Researcher: The target is a DUF2750 domain-containing protein from Alteromonadaceae: MSTTPQDRHSLLAQNPEQRSAYLLTALVENKIIWTLVDDDGAMILTTDEEDCIPVWPDEIFAMDWVNDEWSHCRAHSISLDEWQQRWLPGLEEDEIQIALFPLPAEEGLIMAPSEMAEKLGR

The starting design is a 64-residue minibinder: VRPDPLGESYPWPHENPEALRRYRAVRRIAKEIADRLGLDLTSREMARLRRIVRPIYEAAERAQ

Where do they meet?

Modeller: A short binder strand, E8 to Y10, pairs with the target strand at A42 and I44, with binder loops on either side. The binder's helices bring arginines to the target's acidic D48, D51, E93 and D94. All structures and binding effects here are computed predictions, not experimental findings.

Researcher: What do the binder mutations H14→D, S43→A and E45→Q do? Loop residue H14 touches target R86. In the second helix, S43 hydrogen-bonds to the target backbone from D48 to E50, while E45 has no steady partner.

Modeller: Computed binding is about the same, so the starting design stays. D14 loses its contact, Q45 makes none, and A43 keeps the backbone bond to target D48. The serine's other hydrogen bonds look dispensable here.

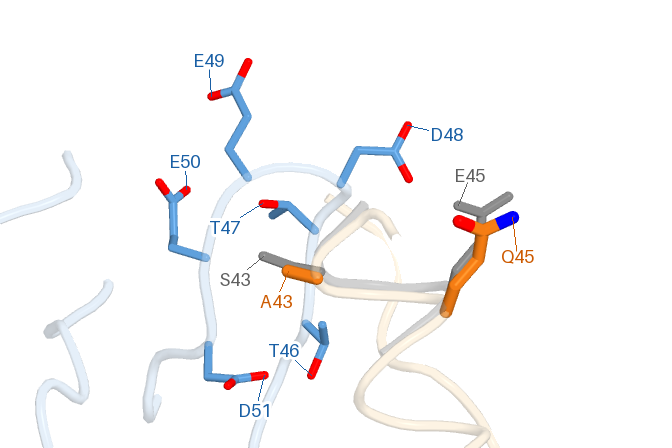
S43→A and E45→Q near target T46 to D51, with old side chains gray, new ones orange and target residues blue. Dashes in these pictures mark polar contacts in a single prediction; the description keeps to bonds found in a majority of the models.

Researcher: And P5→Q with W12→F? Both sit in loops, P5 against target E69 and W12 against target V37, G41, H76 and W87.

Modeller: This variant is predicted to bind better and becomes the best design so far. Q5 reaches target M43, L45 and W70, while F12 keeps the tryptophan's partners and adds target D40. A more flexible loop or a better-fitting ring could be responsible.

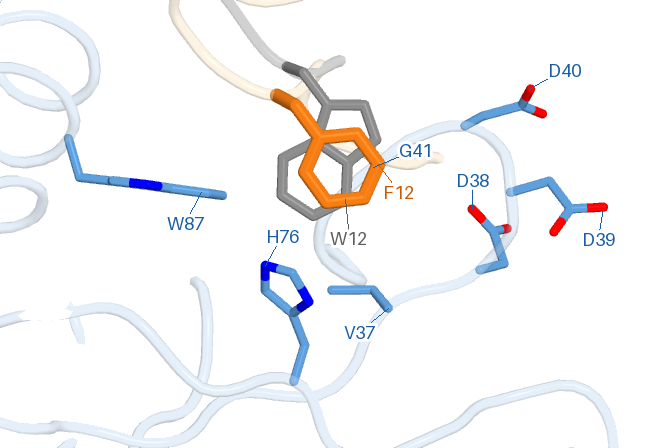
W12→F among target V37, D40, G41, H76 and W87.

Researcher: Building on that, what about E8→V and P13→W? E8 pairs with and rests against target I44, and loop residue P13 lies on target R86 and W87.

Modeller: Computed binding goes down sharply, and no reliable bound arrangement emerges. Tryptophan may be too bulky there, or valine may suit the strand's surroundings poorly.

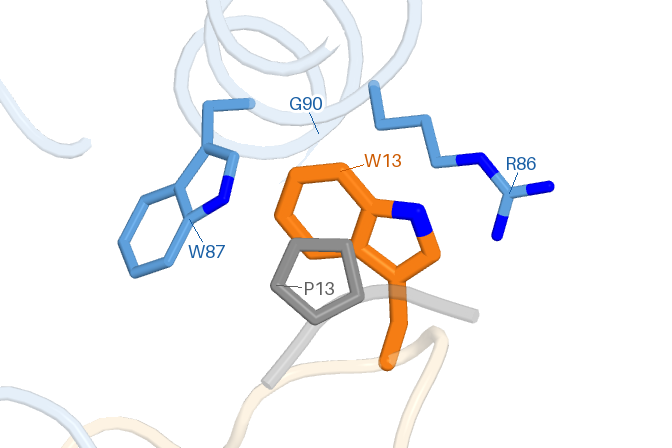
P13→W beside target R86, W87 and G90.

Researcher: How about G7→P, at a loop position without steady contacts, and P13→G, removing the ring from target R86 and W87?

Modeller: Predicted affinity hardly moves, and neither is kept. P7 meets target M43, E69 and W70, while G13 only grazes target W87, so gains and losses may cancel.

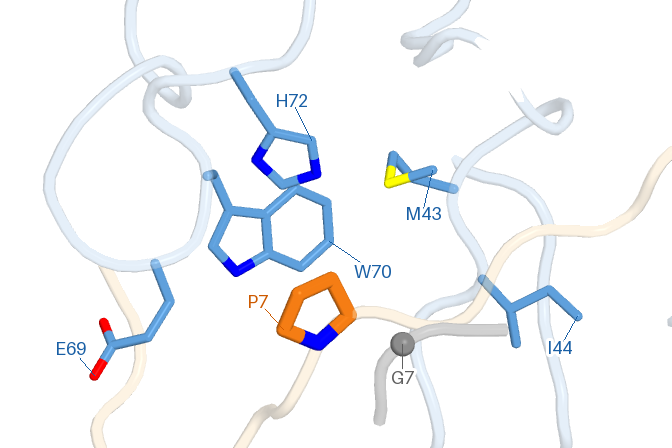
G7→P near target M43, E69 and W70.

Researcher: What of F12→V and L20→H? F12 sits between target V37, H76 and W87, and L20, in the first helix, just brushes target D94.

Modeller: It is an equally good predicted binder, and is not carried forward. V12 touches only target W87, while H20 hydrogen-bonds to target D94. Either that bond compensates or position 12 can do without a ring.

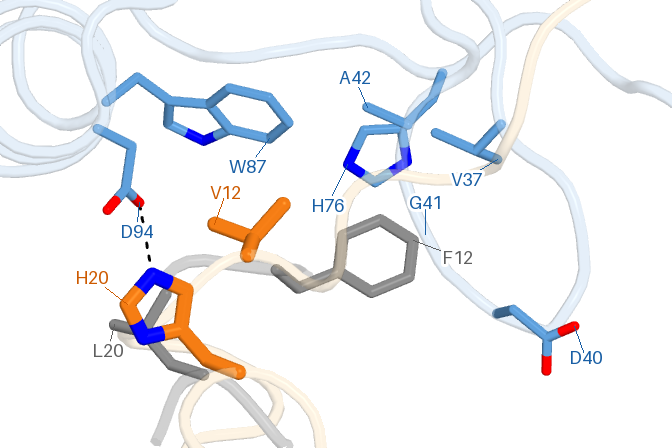
F12→V and L20→H with target V37, H76, W87 and D94.

Researcher: Take E8→L, R24→M and R44→M. E8 pairs with target I44. On the helices, R24 forms salt bridges with target E93 and D94, and R44 with target D48.

Modeller: That is a far poorer predicted binder, with no dependable placement. Methionine has much of arginine's length but no charge, so lost salt bridges are a plausible cause, though L8 may contribute.

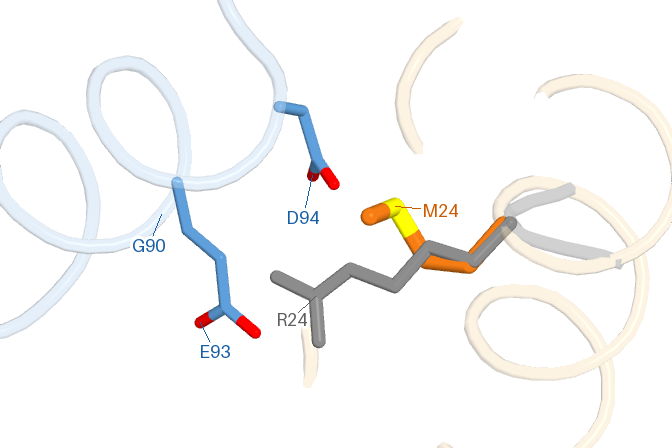
R24→M near target G90, E93 and D94, with the variant overlaid on the earlier design's pose.

Researcher: What about D4→G and S43→P? Loop residue D4 makes a backbone hydrogen bond with target T46, as S43 does with target D48.

Modeller: The pair is expected to reduce affinity. Both residues lose those bonds, although Q5 takes over the one to target T46. P43 still touches target D48 to E50, but proline has no amide hydrogen to donate, which may explain the cost.

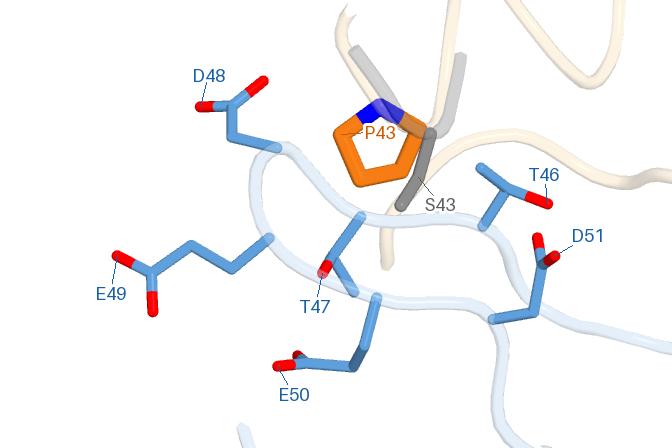
S43→P beside target D48, E49 and E50.

Researcher: And R27→N, T42→Y and R50→M? Both helical arginines form salt bridges with target D51, and loop residue T42 leans on target D48.

Modeller: The variant is predicted to bind much worse, and its position is uncertain. Target D51 probably needs a positive partner, or tyrosine may crowd the neighbouring acidic loop.

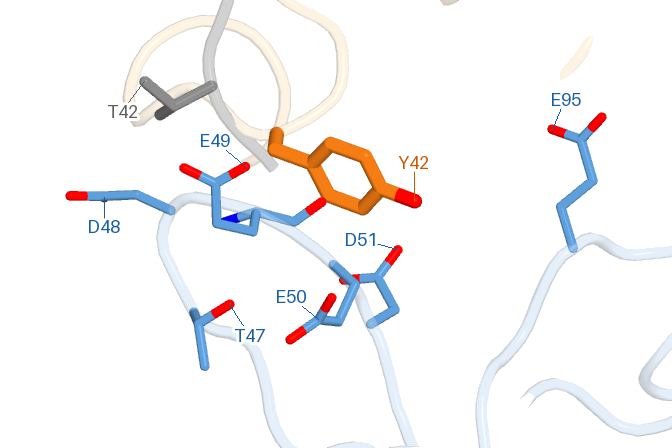
T42→Y near target T47 to D51, with the variant superimposed on the earlier design's pose.

Researcher: Consider D4→T, Y10→F and F12→Y. D4 bonds to target T46, and F12 contacts target V37 and W87. Y10 nestles among target I44, W87, L91 and I96, hydrogen-bonding to target G90 and D94.

Modeller: Computed binding goes down steeply, leaving no trustworthy complex. Phenylalanine lacks the hydroxyl that appears to anchor Y10 at its pocket's polar edge, but the other mutations could share the blame.

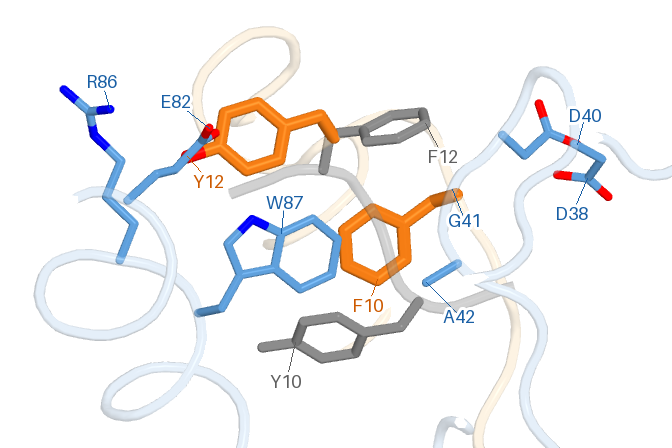
Y10→F and F12→Y near target G41, A42 and W87, with the variant placed in the earlier design's pose.

Researcher: What happens with D4→E, Q5→E and S9→N? D4 bonds to target T46, Q5 touches target M43, L45 and W70, and S9 hydrogen-bonds to target D38.

Modeller: This is a poorer predicted binder. N9 keeps its bond and adds one to target G41, but E5 trades its packing for a backbone bond to target T46, and E4 approaches target E107. Extra negative charge probably suits this acidic surface badly.

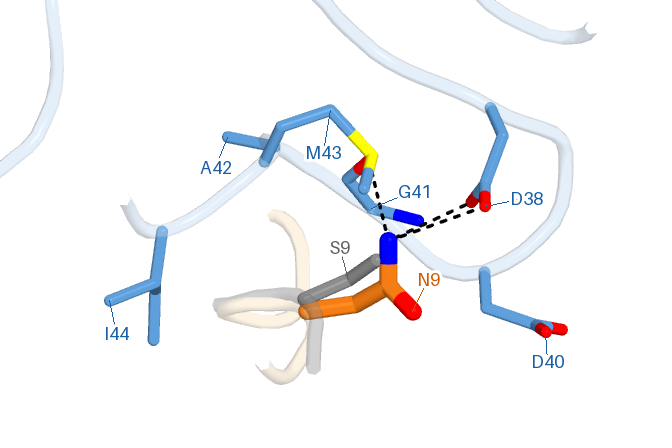
S9→N beside target D38, D40 and G41.

Researcher: And Q5→P with S9→T, changing the side chains on target M43, L45 and W70 and on target D38?

Modeller: Computed binding stays roughly level, so neither is adopted. P5 only skims target W70. T9 loses the hydrogen bond but lies against target G41, A42 and M43, which may make up for it.

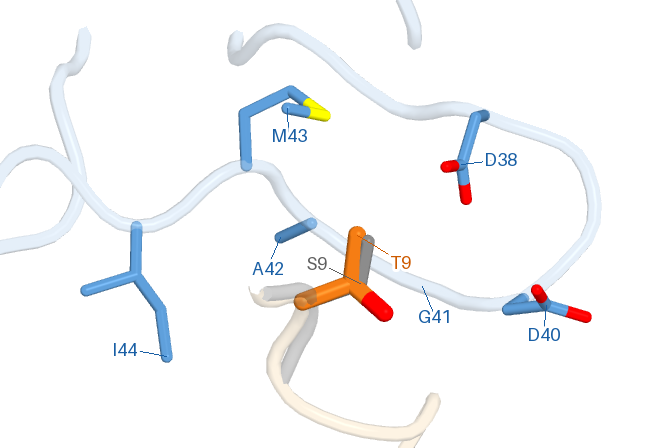
S9→T near target D38 and G41 to M43.

Researcher: How do D4→G, Q5→F and P13→G fare? D4 holds the backbone of target T46, Q5 meets target M43, L45 and W70, and P13 meets target R86 and W87.

Modeller: They are expected to leave affinity much as it is, and are set aside. The glycines make little contact, but F5 settles on target L45, T47 and W65, and L6 bonds to target T46. The loop seems able to rearrange.

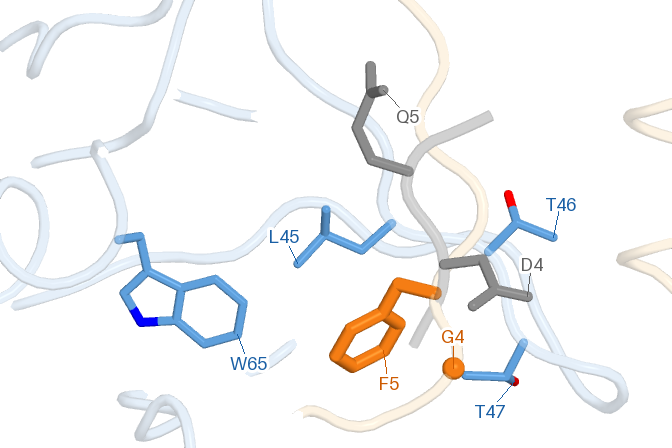
Q5→F and D4→G by target L45, T46, T47 and W65, with the old binder overlaid on the new pose.

Researcher: What about D4→P, E8→D and P13→E? The old residues contact target T46, target I44, and target R86 and W87, respectively.

Modeller: This variant is predicted to bind worse. D8 keeps the strand pairing but no longer packs against target I44, while P4 and E13 make only glancing contact. E13 forms no salt bridge with target R86, so lost packing may go unrepaid.

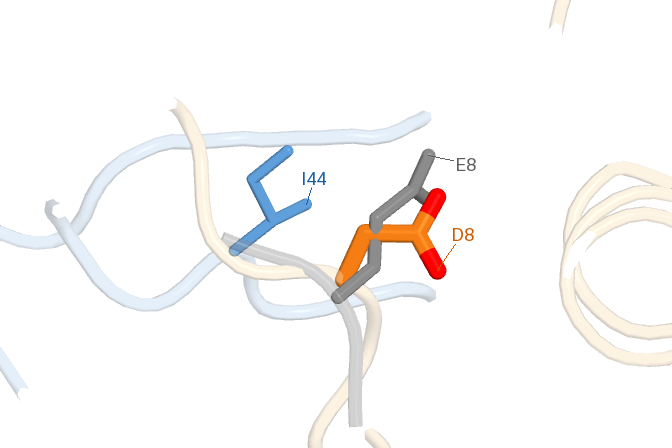
E8→D beside target I44.

Researcher: Take F12→H, Y23→F and R24→W. F12 lies by target V37 and W87. On the first helix, Y23 touches target I44 and R24 pairs with target E93 and D94.

Modeller: Together they are expected to reduce affinity greatly, and the binder cannot be placed with confidence. Losing R24's charge is a reasonable suspect, as with methionine there, but neither variant isolates it.

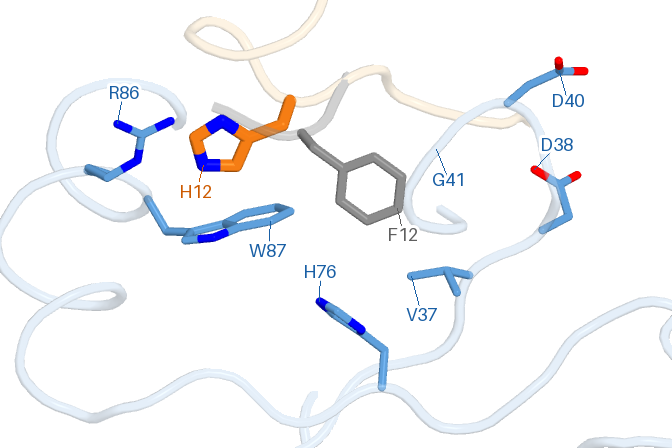
F12→H among target V37, H76, R86 and W87.

Researcher: And R2→E, E8→S and R44→A? Near the binder's tip, R2 lightly touches target W65, W70, P104 and E107. E8 lies on target I44, and R44 spans target T46 to D48.

Modeller: The result is a much poorer predicted binder with no settled pose. Removing two arginines probably weakens attraction to the acidic target, and the shorter side chains at 8 and 44 may pack less well.

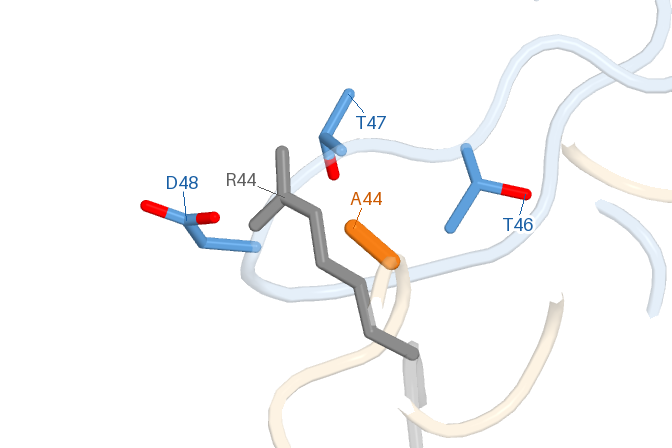
R44→A beside target T46, T47 and D48.

Researcher: What about E15→W, N16→P and S43→A? In the loop after the strand, E15 sits near the like-charged target E82, and N16 has no steady partner. S43 bonds to target D48 through E50.

Modeller: Computed binding goes up substantially, making this the best design so far. W15 covers target V37, D40 and G41 and hydrogen-bonds to the backbone of target D39, while F12 shifts to target G90. A43 keeps its backbone bond, and P16 makes no steady contact but may stiffen the loop. Replacing repulsion with aromatic packing is the likeliest explanation, though W15 never appears alone.

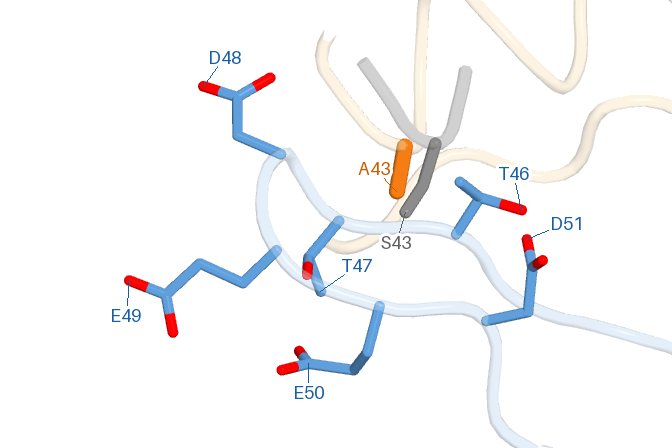
S43→A alongside target D48, E49 and E50.

Researcher: From that design, what do Q5→E, L6→D and A43→S do? Q5 now touches target W70, its loop neighbour L6 target T46, and A43 target E49 and E50.

Modeller: The variant is predicted to bind far worse. The pose shifts, E5 and D6 find no steady partners, and W15 leaves target V37. S43 regains its hydrogen bonds, so repulsion of the two new acids seems the likelier cause.

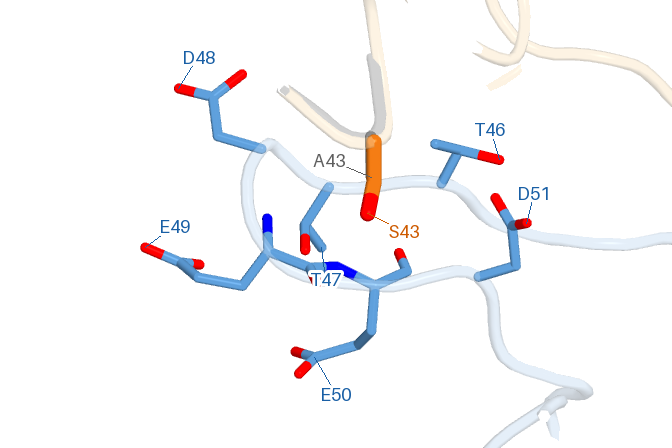
A43→S near target D48, E49 and E50.

Researcher: And G7→P with H14→D? G7 still lacks a steady contact, while H14 now hydrogen-bonds to target E82.

Modeller: Predicted binding is essentially unchanged, and neither is retained. P7 touches target M43, E69, W70 and H72, and D14 forms a salt bridge with target R86. The contacts don't explain why no gain follows.

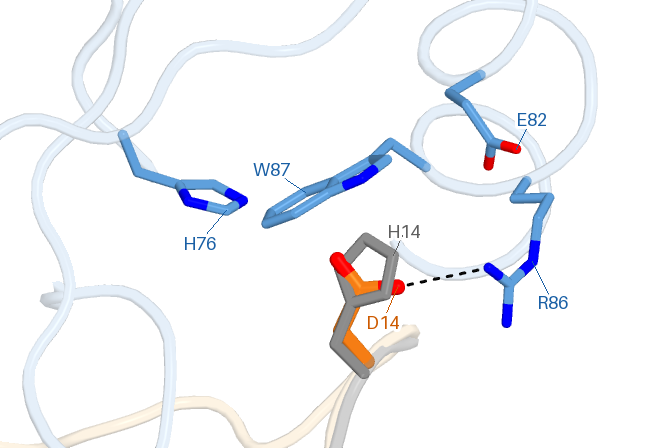
H14→D near target E82 and R86.

Researcher: What of Q5→H, S9→M and R44→N? Q5 rests on target W70, S9 bonds to target D38, and R44 lies along target T46 and T47, forming a salt bridge with target D48.

Modeller: Computed binding goes down a long way. H5 still touches target W70, M9 spreads over the target strand but loses its hydrogen bond, and N44 keeps only the backbone bond to target T47. Since threonine at 9 also loses that hydrogen bond with little apparent cost, the missing arginine or methionine's bulk is more suspect.

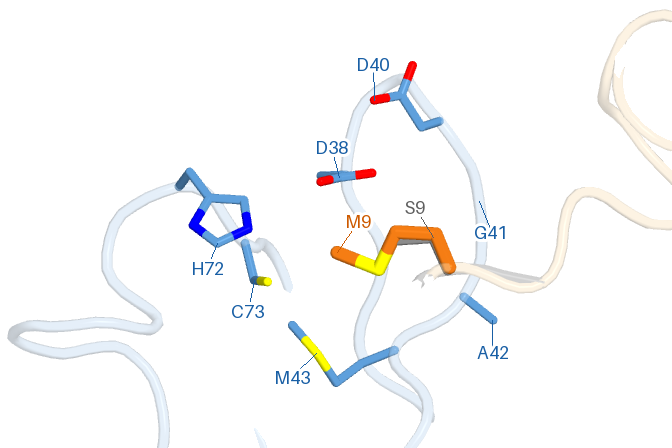
S9→M beside target D38 and D40 to M43.

Researcher: Which design is best overall?

Modeller: The one carrying P5→Q, W12→F, E15→W, N16→P and S43→A, which has a confidently modelled interface and is predicted to bind far better than the start: VRPDQLGESYPFPHWPPEALRRYRAVRRIAKEIADRLGLDLTAREMARLRRIVRPIYEAAERAQ

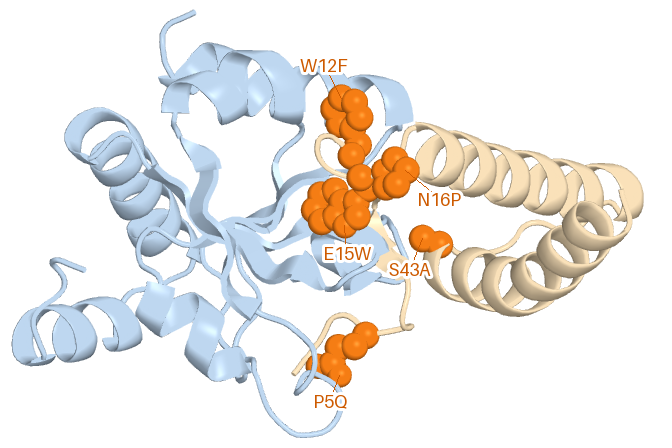
The final complex, with the target pale blue, the binder pale orange and side chains that differ from the start as orange spheres.

Researcher: So what does this target want from a binder?

Modeller: The mutations come in groups, so individual roles are inferred. The predictions favor a strand paired with target A42 and I44, carrying glutamate at 8, a small hydroxyl side chain at 9, and tyrosine at 10 to combine hydrophobic packing with hydrogen bonds. They favor arginines facing the acids: R24 for target E93 and D94, R27 and R50 for target D51, and R44 for target D48. They also favor tryptophan at 15, over target V37 and G41, together with proline at 16.

Positions 5, 7, 12, 13 and 14 tolerate some variation, and 43 accepts alanine or serine, both of which keep the backbone bond to target D48. The predictions argue against proline at 43, adding acids at 5 and 6, and removing the arginines that meet the target's acidic patches.